# Substitutions in a minibinder against a bacterial BD-FAE-like domain-containing protein

The target is a bacterial BD-FAE-like domain-containing protein.

Target sequence: MENKIKNNLKIDKRIRAIFGEVELGSVTSSPASTREGIMADQDSEQAKQGRAILEMVNNSPHYKETVPETGLITTTKEFTSDPDGNTIKIQYIRPETEEKLPCVYYIHGGGMMVSSCFDELYSAWGRCIARQGVAVAMVDFRNAMWASSAPEVEPFPAGLNDCVSGLKWVHANAKELNIDNEKS

Starting binder sequence: SRLDLYIKFIKFVVSFVEANGGDPSEDDIQEFVEELKEESDDSEEEIEEEAADVVDIPEGGSFSHLFIVL

Modelled complex:
């Protein structure tokens, strides 16, 4: 069996280098360890400082310098997620081509607690992948601690449900996305 | 179906991270794949092909990113 993902690991050396330069979502959670504590801690000075630092690290200008937007088209899609009926965004990145492309579905890091697919760290991952000649659909699921582009902050399994709903949406909308949902 | 298998992989990975505080290892993923083979009408070759379409970052103690080649 040929593993297309293993072949991409040579190209993915640049992707792995990018990850080596960035902290994956902060594990320095608030001192609160319960849901009530996490929500109450949102306005603390420590939480505000931690969030600001994460946003600064995740949005270093080096990401766009290293992995520019040249030759790629980025659009934002929206869908209604099940079962809560909330709105979720997908960042859709593809090369400038009229061809039907294979697609990669991407779920960003941060423990489903923090970050966004629109943070430059993760957008750079999307662009690296898209430069390999594929479309990339990046779901911006609900976080459990610090909001993504989705303003609702909800505990597990809300973000999981958004990821599942997003995959179903991409599958159902393959024609409009101009993607090949059958591997050739 | 392939969509159903991808949904199962997403649920496995995210739920594993929630329960264990870190990404599943290659052995954890292999065990999950073996469970799919025992429960599914799909051929072992089809399940292995769909499993190869799922990529996860090596363990680091927190949920890393996940991508699936559709």

All structures and binding outcomes here are computed predictions, with no affinity measurements behind them.

## Mutant 1: E50V

E50V is predicted to be helpful and enters the parent sequence. Position 50 lies in the binder's third helix, where neither glutamate nor valine keeps a steady hold on the target. Elsewhere, binder Val14 loses contact with target Phe156, so the contacts do not explain the gain.

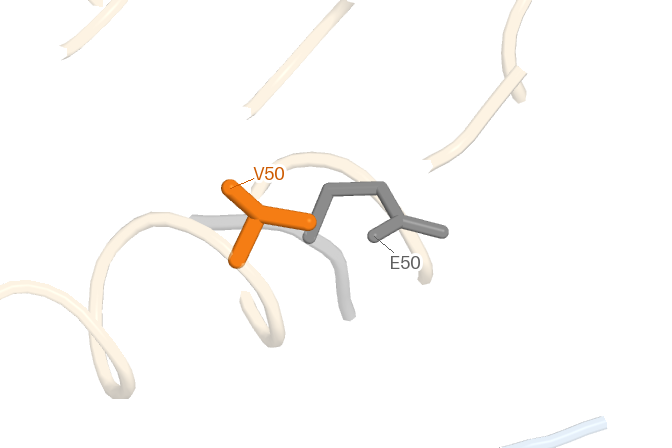
E50V, with the old side chain gray and the new one orange; target residues, blue in other close-ups, are too distant to appear. These views use one predicted model apiece and draw its polar contacts as dashes; a bond that most other predictions lack is treated as absent in the text.

## Mutant 2: V14I and L66I

Together, V14I and L66I are predicted to be harmless but no better, so the parent sequence stays. In the first helix, the larger Ile14 keeps valine's contacts with target Met112 and Leu160 and also reaches Cys163. In the second strand, Ile66 lies against target Ile107 and hydrogen bonds to its backbone, just as leucine does.

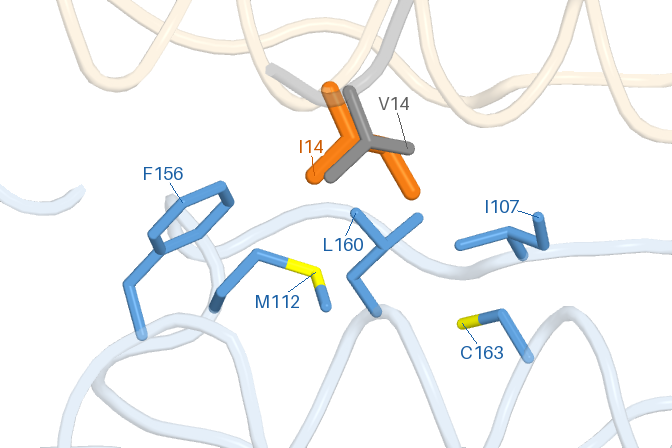
V14I beside target Ile107, Met112, Phe156, Leu160 and Cys163.

## Mutant 3: V14I and S64F

With V14I and S64F, the modelled interface improves, and both are carried forward. Like valine, Ile14 meets target Met112 and Leu160. In the second strand, Ser64 only grazes target His108 and Gly109, and Phe64 extends that light contact to Ile107 and Gly110. Binder His65 also trades target His108 for Tyr122. Extra nonpolar surface may help, but neither substitution is tested alone.

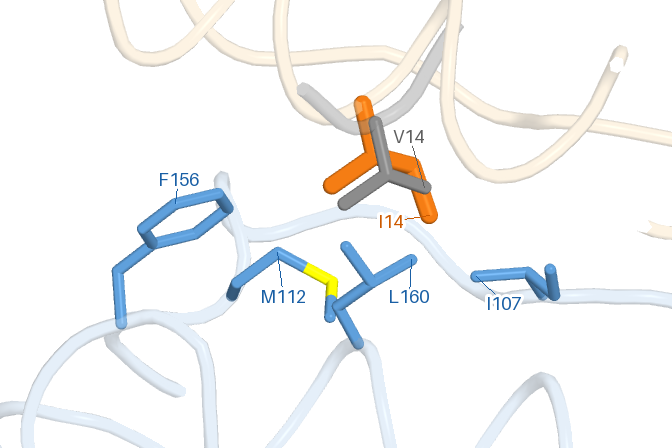
V14I among target Ile107, Met112, Phe156 and Leu160.

## Mutant 4: L66I and F67L

Combining L66I with F67L is predicted to be harmful, and neither is kept. Ile66 preserves the contacts with target Ile107. Next door, Phe67 spans target Val104, Tyr106, Trp125 and Ile129, whereas leucine falls short of Trp125 and Ile129, and the binder shifts. Since L66I is tolerated in mutant 2, the missing aromatic ring is the likelier cause.

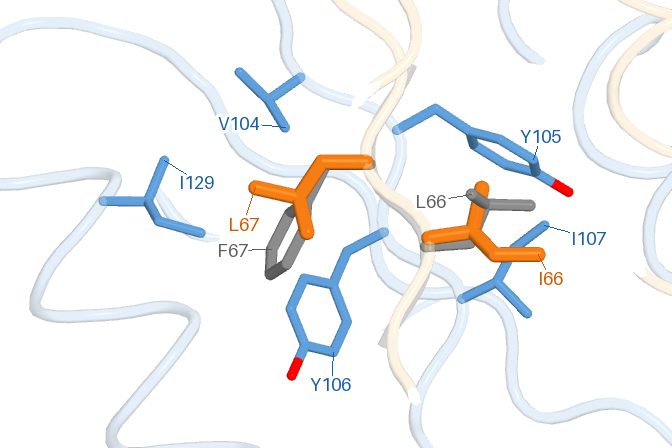
F67L and L66I near target Val104, Tyr106, Ile107 and Ile129, with the old binder overlaid on the new pose.

## Mutant 5: H65M and L70W

The modelled interface deteriorates with H65M and L70W, so the parent sequence stands. Binder His65 hydrogen bonds to target Tyr106 and nestles among Tyr106, Tyr122 and Trp125, while methionine merely brushes the target strand. At the binder's end, tryptophan gives up Leu70's backbone hydrogen bond to target Cys103 and its fit against Cys103, Tyr105 and Leu167. The binder moves, and either loss could be responsible.

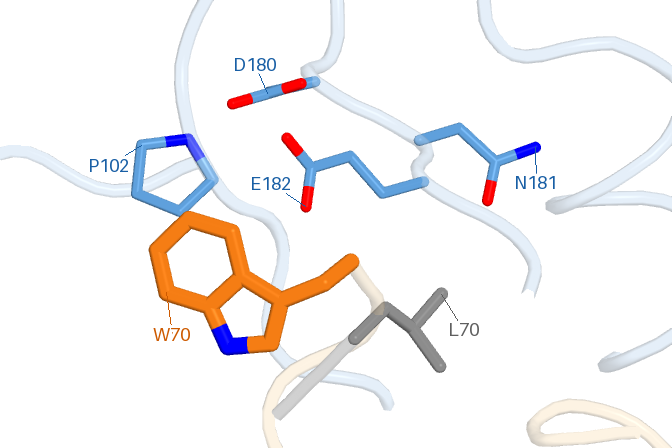
L70W near target Pro102, Asp180, Asn181 and Glu182, with the old binder overlaid on the new pose.

## Mutant 6: Y6D and E59L

Y6D with E59L is predicted to be very harmful, and the pair is dropped. In the binder's first strand, Glu59 hydrogen bonds to target Tyr122. Leucine's side chain cannot do this and only skims target Trp125. First-helix position 6 has little target contact either way, but aspartate is a poor helix former and might unsettle the fold. Both could contribute to the altered pose.

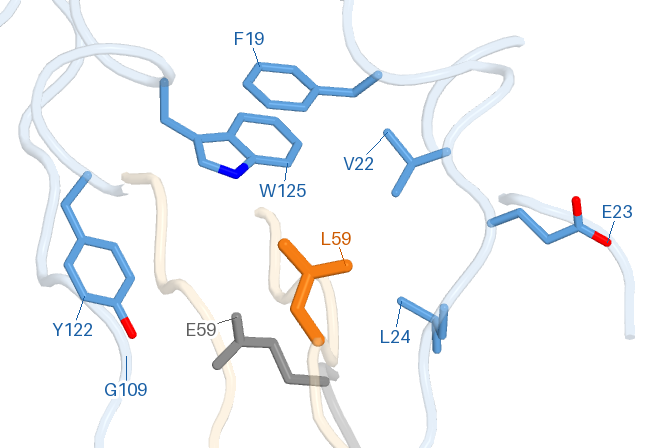
E59L with target residues including Phe19, Tyr122 and Trp125.

## Mutant 7: L3S and H65V

Under L3S and H65V, the modelled interface deteriorates sharply, and neither is retained. First-helix Leu3 touches target Leu167 and His171; serine hydrogen bonds to His171 but loses Leu167. Val65 abandons histidine's aromatic neighbours and takes over binder Leu66's backbone bond with target Ile107. This suggests that the binder's strand slips out of register, pairing with the target at an offset.

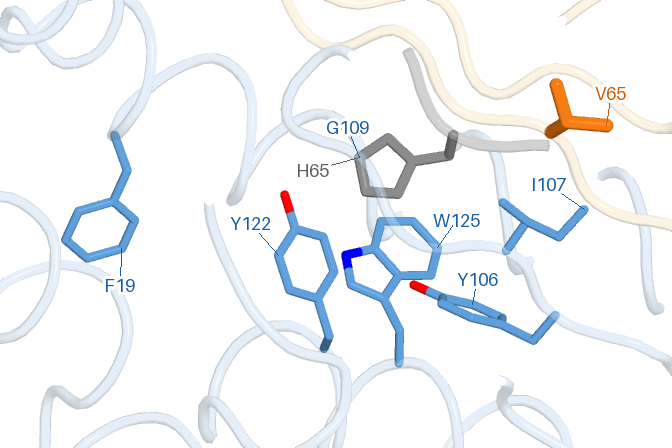
H65V with target residues including Tyr106, Ile107, Tyr122 and Trp125.

## Mutant 8: I14Y

On its own, I14Y is predicted to be harmful, so Ile14 stays. Tyrosine keeps target Met112 but exchanges Leu160 for Ile107. The binder repositions, and its Ile10 loses target Tyr105 and Leu167. A site that accepts valine and isoleucine is probably too tight for a large ring with a polar tip.

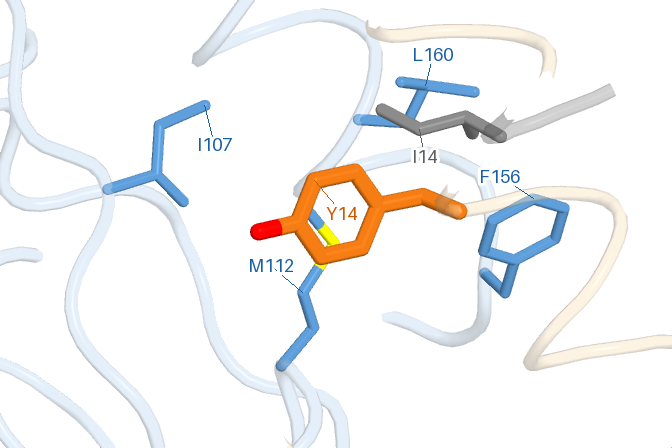
I14Y beside target Ile107, Met112, Phe156 and Leu160.

## Mutant 9: S62N and L66K

S62N and L66K make the modelled interface deteriorate and are set aside. Asn62, in a binder loop, loses serine's faint contact with target Gly111. Lys66 keeps the backbone bond to target Ile107 but not leucine's nonpolar packing, and binder Phe67 leaves target Trp125 as the pose changes. A charged side chain plausibly suits this hydrophobic spot poorly, though its effect is not isolated.

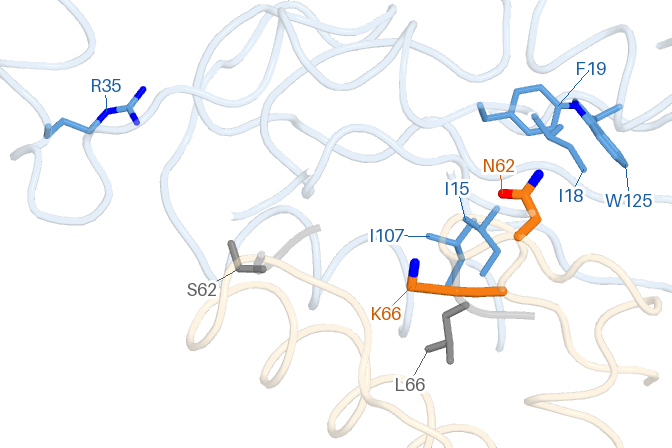
L66K and S62N with target residues including Phe19, Arg35, Ile107 and Trp125.

## Mutant 10: R2S and F64L

The pairing of R2S and F64L is predicted to be harmful, leaving the parent sequence unchanged. In the first helix, Ser2 removes a positive charge near target Lys183, but also arginine's packing against it. Leu64 replaces phenylalanine's glancing contacts by settling against target Met112, while binder His65 loses packing with target Tyr106. The losses may outweigh the relief from repulsion.

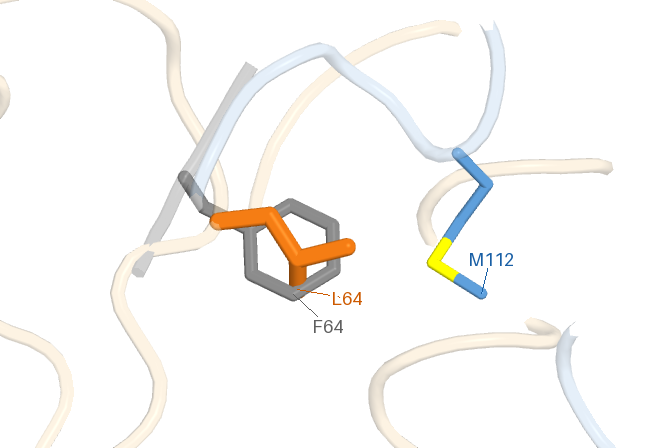
F64L next to target Met112.

## Mutant 11: D56I and F63D

The modelled interface improves with D56I and F63D, and both join the parent sequence. Phe63, in the second strand, rests against target Gly110 and Gly111. Aspartate hydrogen bonds to their backbone, a natural match because glycine-rich loops often offer amide NH groups to a carboxylate. First-strand position 56 has no lasting target contact either way, but isoleucine favors strands and may share the credit.

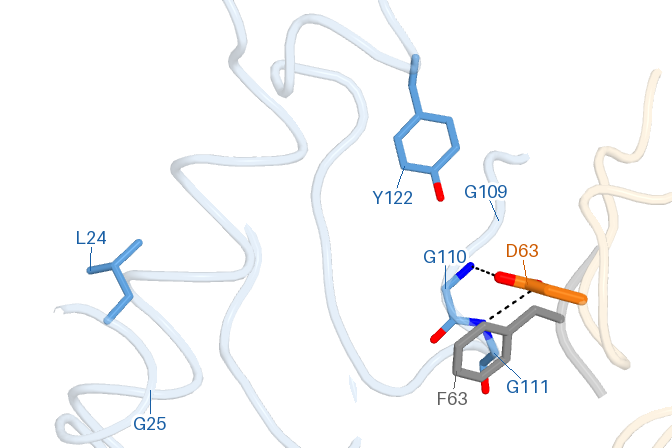
F63D with target residues including Gly109, Gly110 and Gly111.

## Mutant 12: A51H

A51H is predicted to be harmless, with no clear gain, and is not adopted. In the third helix, alanine makes no stable target contact, while histidine touches and hydrogen bonds to target Lys4. An added hydrogen bond need not pay, perhaps because it replaces bonds to water.

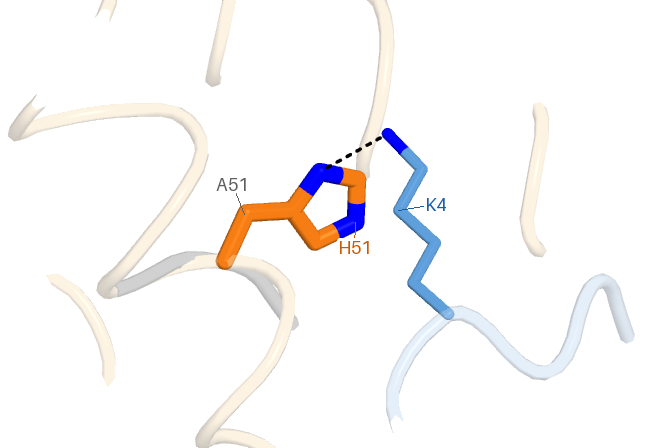
A51H beside target Lys4, with the old binder overlaid on the new pose.

## Mutant 13: F64S and F67S

F64S plus F67S is predicted to be harmful, so both phenylalanines remain. Position 64 is only lightly engaged before and after. Ser67, however, loses the ring's close fit against target Val104, Tyr106, Trp125 and Ile129, and binder Asp63 loses its bond to target Gly110. As in mutant 4, this points to a need for bulk at 67 without proving it.

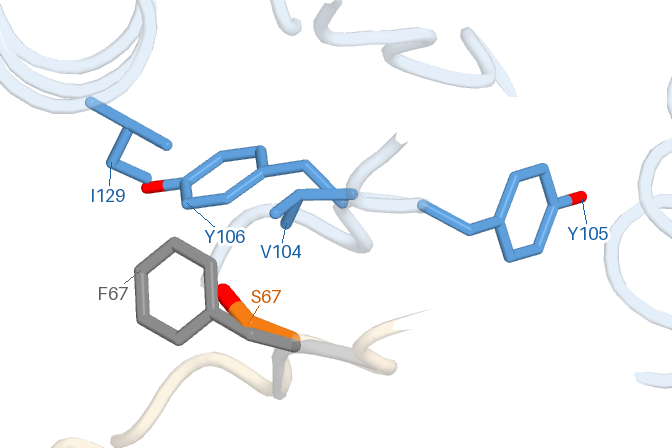
F67S near target Val104, Tyr105, Tyr106 and Ile129, with the old binder overlaid on the new pose.

## Mutant 14: H65W

With H65W alone, the modelled interface deteriorates, and histidine is kept. Tryptophan retains target Trp125 but loses Tyr122 and Tyr106, including the hydrogen bond. The binder shifts, and its Glu59 also lets go of Tyr122. Histidine's compact, polar ring seems to offer a fit that tryptophan, methionine and valine cannot.

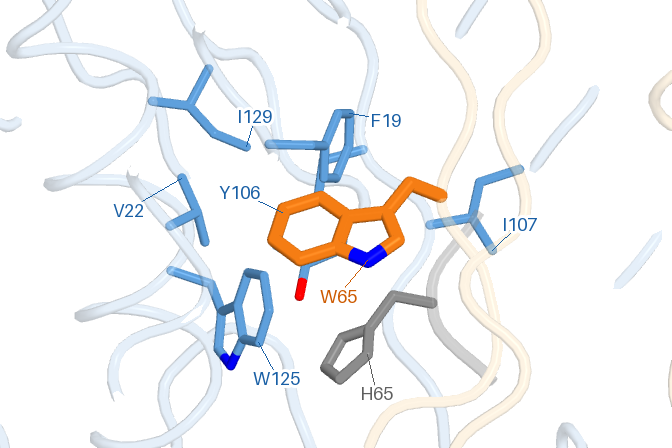
H65W near target Phe19, Tyr106 and Trp125, with the old binder overlaid on the new pose.

## Mutant 15: F64V and I68R

F64V and I68R are jointly predicted to be harmful and are not carried forward. Second-strand Ile68 lies against target Tyr105 and pairs with its backbone; arginine does neither. Val64 moves from phenylalanine's place near the target loop onto target Tyr106 and Tyr122, and binder His65 gains a backbone bond to target Ile107, again suggesting a slipped strand.

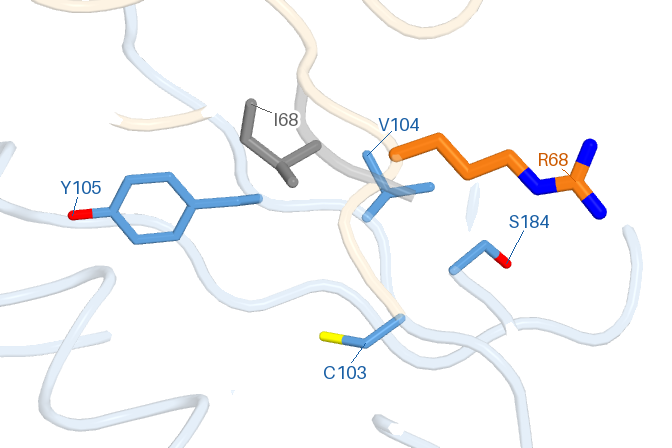
I68R beside target Cys103, Val104, Tyr105 and Ser184.

## The best design: V14I, E50V, D56I, F63D and S64F

Mutant 11 ranks highest, with a confidently modelled interface that is predicted to be far better than the starting one.

Final binder sequence: SRLDLYIKFIKFVISFVEANGGDPSEDDIQEFVEELKEESDDSEEEIEEVAADVVIIPEGGSDFHLFIVL

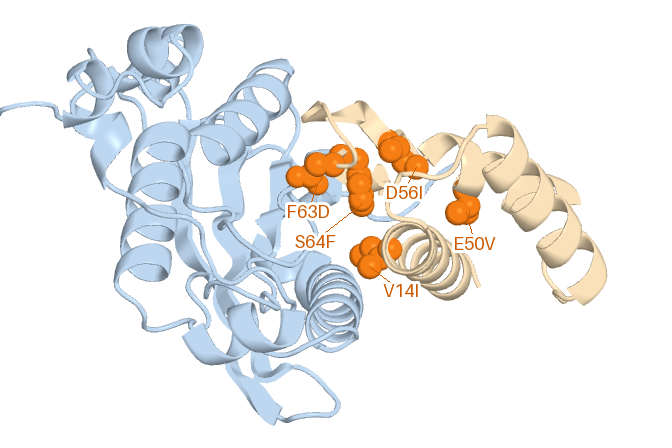
The whole complex, with the target pale blue, the binder pale orange and side chains that differ from the start as orange spheres.

## What this target wants

The predictions favor a binder whose Leu66, Ile68 and Leu70 pair backbone to backbone with target Ile107, Tyr105 and Cys103 while adding nonpolar packing. They also favor histidine at 65 among the target's aromatic rings, phenylalanine at 67 reaching target Trp125 and Ile129, and carboxylates at 59 and 63 to hydrogen bond with target Tyr122 and the glycine loop. Of these, only position 65 is tested alone.

On the binder's first helix, the favored design sets aliphatic Leu3, Ile7, Ile10 and Ile14 against the target helix bearing Leu160, Val164 and Leu167. Valine at binder position 50 is predicted to help without steady contact.

The models argue against large rings at binder positions 14 and 65 and, less certainly, against smaller side chains at 67, positive charges at 66 or 68, and tryptophan at 70. Every mutant that shifts the binder's pose is predicted to be harmful.